# Tuning a minibinder against a Micromonospora CBM2 protein

The target is a CBM2 domain-containing protein from Micromonospora.

Target sequence: MLPGSPSVPASPRVSTAPPAPPAPPAQPELTGRYRVTSTFSGGFIAEVQVSNESGAGQEWQVRLGFSGGRVTTAWVVNAPQGRLRENDDIYTYSGGADLAPGQSARLMFHVERAETRPAECAVNGVTCGGL

Starting binder: QKERDVFGFAPDGITPEEYLRHYNKFLRNFYRFLFDSKDSSDPKQRAELIKEYGDGLAQLAKNFEELWKKELKKQ

In silico complex, binder last:
């Protein structure tokens, strides 16, 4: 036994430059928060606030679904308008412009004939909060 | 899986005529919102939503002008 084996082999200081942590995929840094802003006869207005928590610009897409309900329109407050598509009860809204780092967008939905809690809500595949 | 556009403000290939159909649908649904929400228990929130919904409609109209300009330049 060579105590003093100074060869602390374990780390040739390599390397002591710490490896950069693996870059997390930037997409998981988008968050969405769902809330109902107004209810009335025949429907309600819901908001998904999309926030870019990452350090990079992000394309963003919101997937929203209601059992038996219908999204009639959607619009973004204070940001370029995007595109709403539907497939059965599932709606997908694609933002009109990327979100810059730290930027948020407020996406509004006019919904009819549905309970206010959606069956699905996700931003870039990450489930919304506020459900 | 067949998705279809409900509306789009900058999709490739949309014609001005199709865009106007989306605009008219948005306008009709804005009117429905105005009528249906008159029983809201929070009139301040309703007023804010009217402004925001209406601002979306106004932006749609402005985007149509830009779409039309792009179509003219293709000629």
């Amino acid at each position: 036994m060579l105590p003093g084996s100074p060869s602390v082999p374990a780390s040739p200081r390599v390397s002591t430059a710490p490896p950069a942590p693996p870059a997390p995929p930037a997409q998981p840094e988008l968050t969405g928060r769902y809330r109902v802003t107004s209810t009335f006869s025949g429907g309600f207005i819901a908001e998904v606030q999309v926030s870019n928590e990452s350090g990079a610009g992000q394309e963003w897409q919101v997937r929203l679904g209601f059992s038996g309900g219908r999204v009639t329109t959607a619009w973004v407050v204070n940001a370029p308008q995007g595109r709403l598509r539907e497939n059965d009860d599932i709606y997908t809204y694609s933002g009109g412009a990327d979100l810059a780092p730290g930027q948020s967008a407020r996406l509004m939905f006019h919904v009819e004939r549905a309970e206010t809690r959606p069956a699905e809500c996700a931003v870039n595949g990450v489930t919304c909060g506020g459900l | 899986q067949k998705e279809r556009d409900v509306f789009g403000f900058a999709p490739d290939g949309i014609t001005p005529e199709e865009y106007l159909r989306h605009y008219n649908k948005f306008l009709r649904n804005f009117y429905r919102f105005l009528f249906d929400s008159k029983d809201s228990s929070d009139p301040k929130q309703r007023a804010e939503l009217i402004k925001e919904y209406g601002d979306g409609l106004a932006q749609l109209a402005k985007n149509f002008e830009e779409l039309w300009k792009k179509e003219l330049k293709k000629q």

Every structure and binding outcome here comes from computation rather than experiment.

## 1. Positions 1, 2, 33 and 36

After changing glutamine 1 to histidine, lysine 2 to phenylalanine, phenylalanine 33 to tyrosine and aspartate 36 to histidine, predicted affinity falls sharply. The mutant has no reliably modelled placement. The binder's Gln1 and Lys2 only graze the target, whereas Phe33 and Asp36 both rest against the target's Phe40. Disturbing that patch is a plausible cause, though no change is isolated.

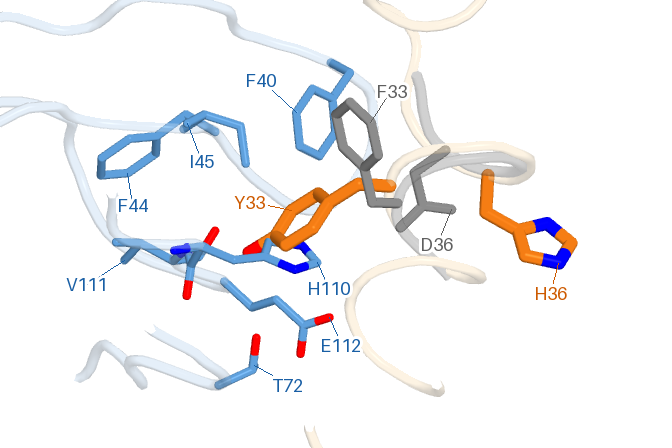
Phe33 to Tyr and Asp36 to His, overlaid on the earlier pose near target Phe40 and Ile45, with old side chains gray, new ones orange and target residues blue. Here and below, any dashes link polar atoms that lie close in one sampled model; a bond that most other predictions lack is treated as absent in the text.

## 2. Position 4

Change arginine 4 to isoleucine and the binder is predicted to be weaker. Its short strand slips along the target's: the backbone at position 4 now pairs with target Leu84 instead of Glu86, displacing binder Val6 and Phe7. Isoleucine may pull the strand out of register by seeking the leucine's greasy side chain.

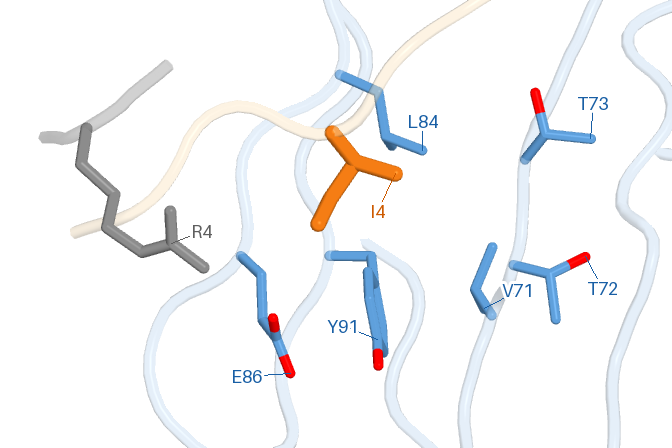
Arg4 to Ile near target Leu84 and Glu86, with the old binder overlaid on the new pose.

## 3. Positions 25, 32, 33 and 36

On changing lysine 25 to glutamate, arginine 32 to isoleucine, phenylalanine 33 to lysine and aspartate 36 to leucine, the complex is predicted to form much less readily. No dependable pose emerges. The mutant removes a salt bridge to the target's Glu112 and puts a charge where Phe33 meets the target's hydrophobic Phe40 and Ile45. Either could matter, as could the other changes.

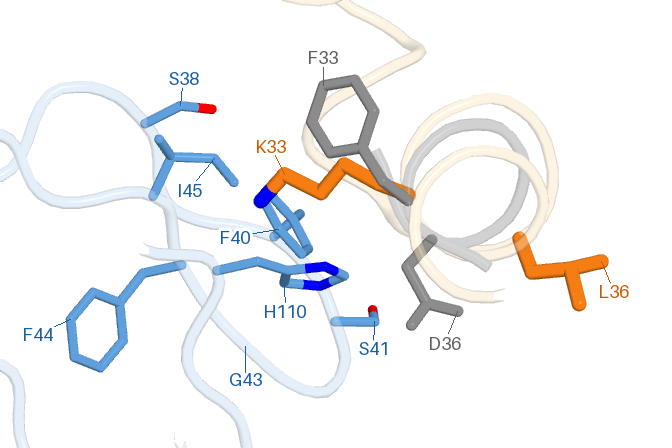
Phe33 to Lys and Asp36 to Leu, overlaid on the earlier pose near target Phe40 and Ile45.

## 4. Position 53

Changing tyrosine 53 to methionine greatly boosts predicted binding. Tyrosine, on the binder's second helix, hydrogen-bonds to target Thr73 and His110 and leans on Trp75. Methionine keeps only the tryptophan contact, while binder Phe9 now reaches Trp75 too, and Val6 and Lys25 reach target Thr72. A slimmer, flexible side chain may let the surfaces settle together. This becomes the running best.

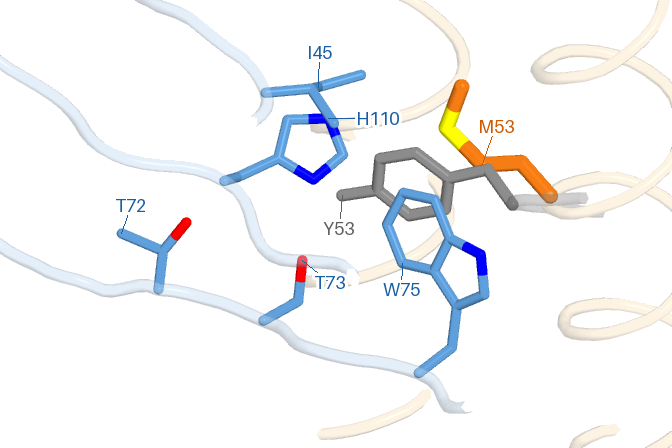
Tyr53 to Met near target Thr73, Trp75 and His110.

## 5. Position 45

With glutamine 45 changed to arginine, predicted affinity drops far below the running best. Glutamine lies against the target's Thr37, and the mutant cannot be placed with confidence. Arginine may be too long, or repelled by the target's nearby Arg35.

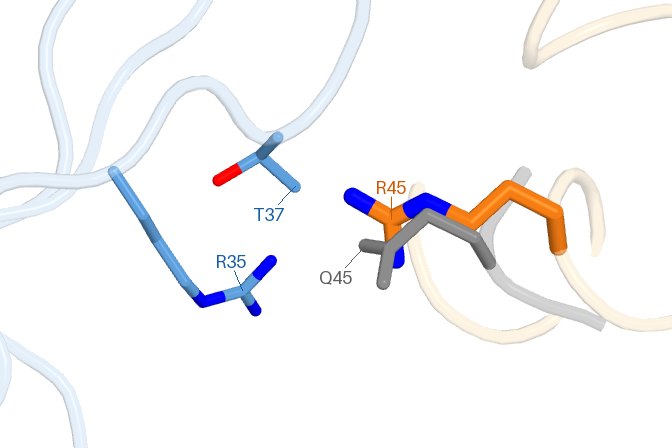
Gln45 to Arg, overlaid on the earlier pose near target Arg35 and Thr37.

## 6. Position 7

Change phenylalanine 7 to methionine and the modelled binder is weaker. This strand residue keeps its backbone bond to target Leu84 and its contact with Thr73, but no longer nestles against the leucine. The neighbouring contacts gained with Met53 also vanish, suggesting that the ring supports that fit.

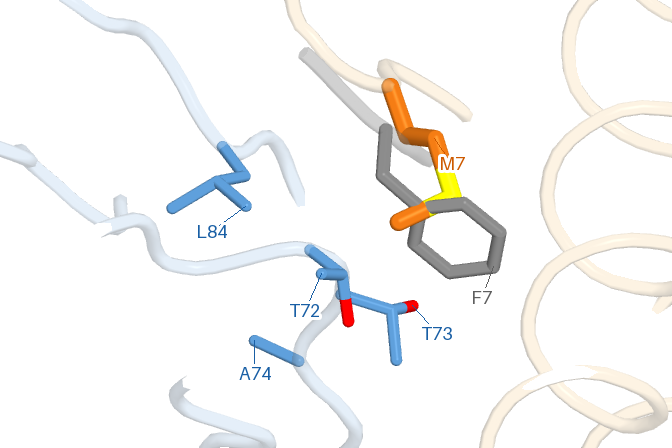
Phe7 to Met near target Thr73 and Leu84.

## 7. Positions 29, 34, 36 and 58

On changing asparagine 29 to histidine, leucine 34 to valine, aspartate 36 to isoleucine and alanine 58 to valine, the complex is expected to form far less readily. The binder shifts, giving up Asn29's hydrogen bonds to target Thr72 and Thr73 and Asp36's contact with target Phe40. Those losses seem the likelier causes, since positions 34 and 58 make no lasting contact before or after.

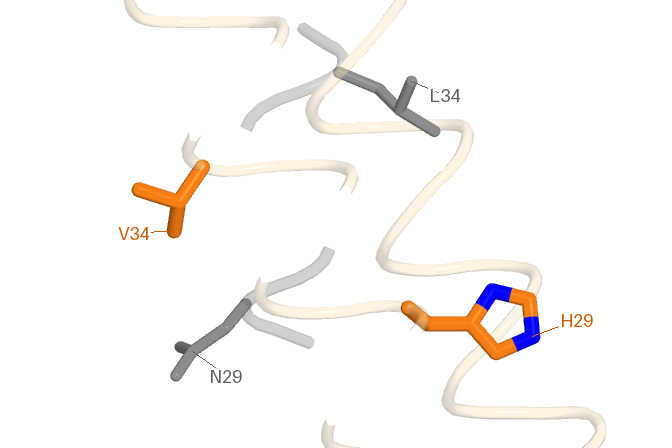
Asn29 to His and Leu34 to Val, with the old binder overlaid on the new pose and no target residue close enough to draw.

## 8. Positions 5, 7, 53 and 59

Changing aspartate 5 to glutamate, phenylalanine 7 to leucine, methionine 53 to glycine and glutamine 59 to leucine strongly reduces predicted binding. The pose moves, and the salt bridges from position 5 to target Arg83 and Arg85 disappear. Leu7 only skims the surface, and Gly53 has no side chain to offer target Trp75. The damage may well be shared.

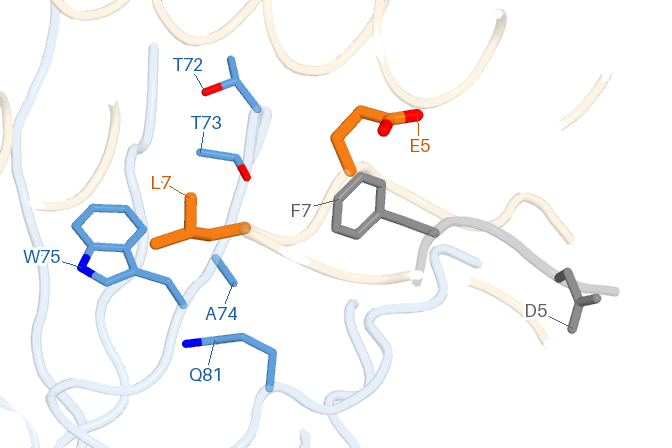
Phe7 to Leu and Asp5 to Glu, with the old binder overlaid on the new pose and target Thr73, Ala74 and Trp75 drawn.

## 9. Position 49

Following a change of leucine 49 to arginine, computed affinity decreases steeply. Leucine fits against the target's Thr37 and Ile45, while the mutant finds no convincing pose. Burying a charge on this largely nonpolar surface is probably costly.

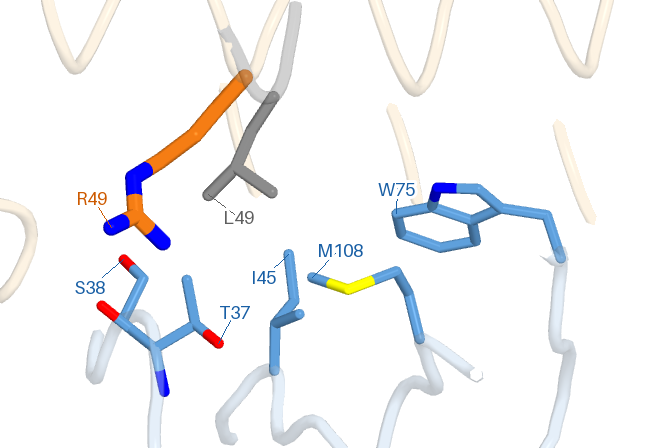
Leu49 to Arg, overlaid on the earlier pose near target Thr37 and Ile45.

## 10. Positions 7, 29, 34 and 36

Change phenylalanine 7 to methionine, asparagine 29 to alanine, leucine 34 to valine and aspartate 36 to leucine, and the prediction is a much weaker binder. Its placement becomes uncertain. Met7 is already unfavorable alone, and alanine cannot make asparagine's side-chain hydrogen bonds to the target's threonines, but the effects cannot be separated.

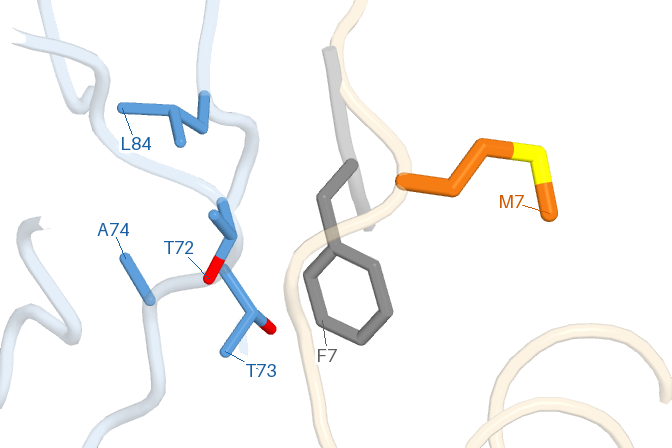
Phe7 to Met near target Thr73 and Leu84.

## 11. Position 33

On changing phenylalanine 33 to serine, the modelled complex forms far less readily. No trustworthy pose remains. Small, polar serine cannot cover the target's Phe40 and Ile45, which suggests that the ring anchors the binder's first helix.

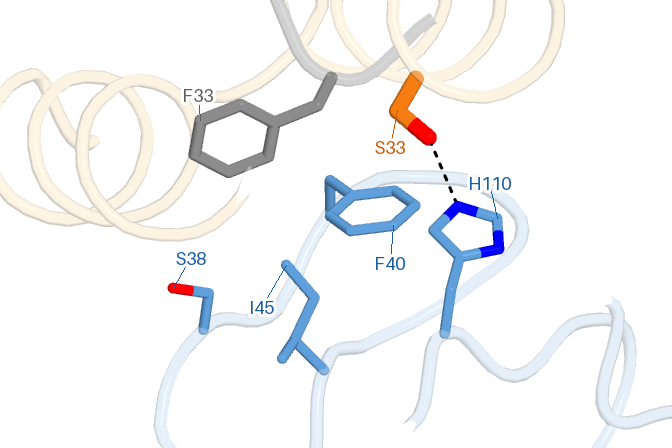
Phe33 to Ser near target Phe40 and Ile45.

## 12. Position 36

Changing aspartate 36 to leucine sharply reduces predicted binding. The mutant has no well-defined position on the target. Leucine might seem a natural partner for the target's Phe40, so the contacts do not explain this. Every earlier mutant that replaces Asp36 also fares badly, and that replacement may be part of the reason.

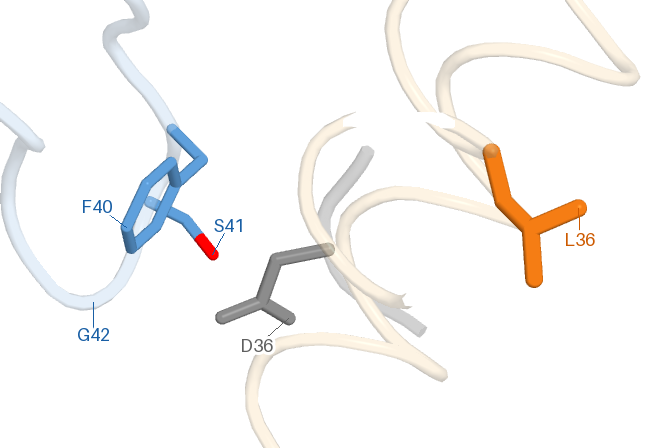
Asp36 to Leu, overlaid on the earlier pose near target Phe40, Ser41 and Gly42.

## 13. Positions 7, 9, 40 and 56

After changing phenylalanine 7 to methionine, phenylalanine 9 to leucine, serine 40 to alanine and glycine 56 to threonine, predicted affinity increases. The binder's Ala40 and Thr56 make new contacts with target Phe40 and Gln81, respectively. Leu9 leaves target Trp75, but it and binder Ala10 form backbone bonds to target Gly82, extending the strand pairing.

Since Met7 hurts alone, the other changes apparently offset or accommodate it, though none can be credited individually. All four carry forward into the running best.

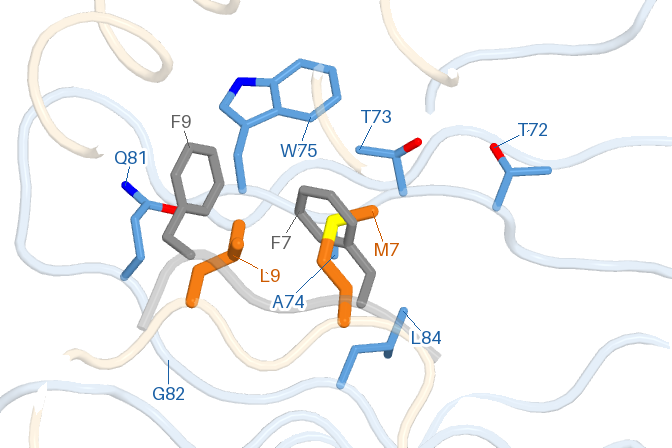
Phe7 to Met and Phe9 to Leu near target Thr73, Trp75, Gln81, Gly82 and Leu84.

## 14. Position 48

Change glutamate 48 to lysine and the mutant is predicted to bind much like the running best. Glutamate has no persistent partner on the target, while lysine comes near the like-charged Arg106. New contacts from binder Arg32 and Asp36 may balance any repulsion. The change is not kept.

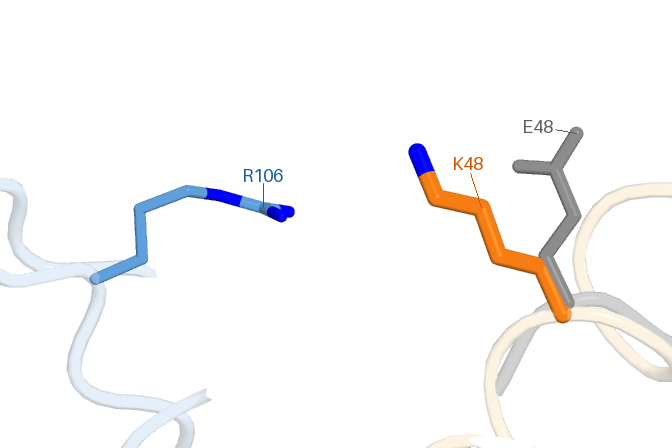
Glu48 to Lys near target Arg106.

## 15. Position 32

On changing arginine 32 to glutamate, the complex is predicted to form much less readily. A salt bridge with the target's Glu112 becomes a meeting of negative charges, and binder Phe33 loses target Phe40. Although arginine sits near the target's Arg70, its attraction to Glu112 appears to matter more.

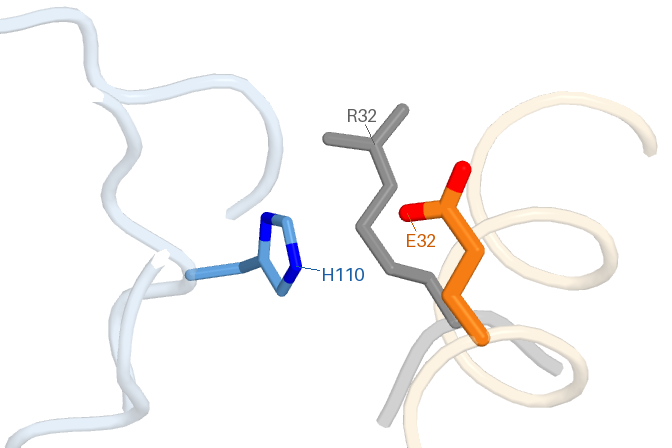
Arg32 to Glu near target His110, with the old binder overlaid on the new pose.

## 16. Position 6

Changing valine 6 to isoleucine leaves predicted binding about the same. Isoleucine keeps the backbone bond to target Leu84 and still touches Leu84 and Glu86, though not Arg85 or Tyr91. Both branched side chains suit a strand, which may explain the tolerance. Valine stays.

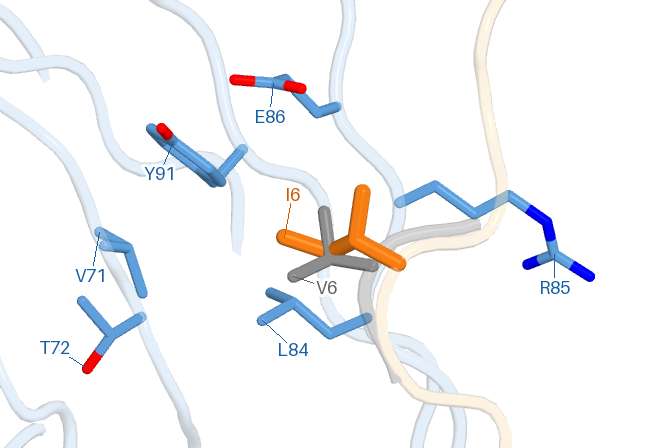
Val6 to Ile near target Leu84, Arg85, Glu86 and Tyr91.

## What this target wants

The best design overall is mutant 13, predicted to bind far better than the start. It carries Met53 together with Met7, Leu9, Ala40 and Thr56.

Final binder: QKERDVMGLAPDGITPEEYLRHYNKFLRNFYRFLFDSKDASDPKQRAELIKEMGDTLAQLAKNFEELWKKELKKQ

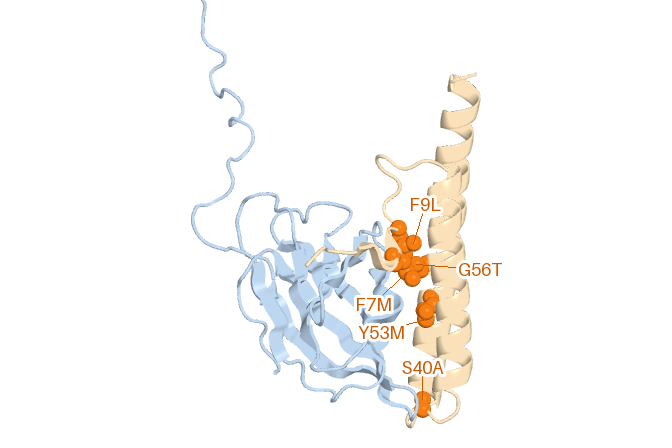
The final complex, with the target pale blue, the binder pale orange and side chains that differ from the start as orange spheres.

The predictions favor a binder strand paired in register with the target from Gly82 to Glu86. Binder position 4 does better with arginine than isoleucine, position 6 accepts valine or isoleucine, and Asp5 supplies a salt bridge to target Arg85. Met7 is favored only as part of the set with Leu9, Ala40 and Thr56.

On the helices, they favor hydrophobic side chains at the core: Phe33 against target Phe40 and Ile45, Leu49 against Ile45, and methionine rather than tyrosine at 53 against Trp75. Around these, binder Arg32 pairs with target Glu112, and Asn29 hydrogen-bonds to target Thr72 and Thr73, although Asn29 is never changed alone.

The changes to avoid on the binder, by these predictions, are a small polar residue at 33, arginine at 45 or 49, a negative charge at 32, and replacing Asp36, even where a greasier side chain looks inviting.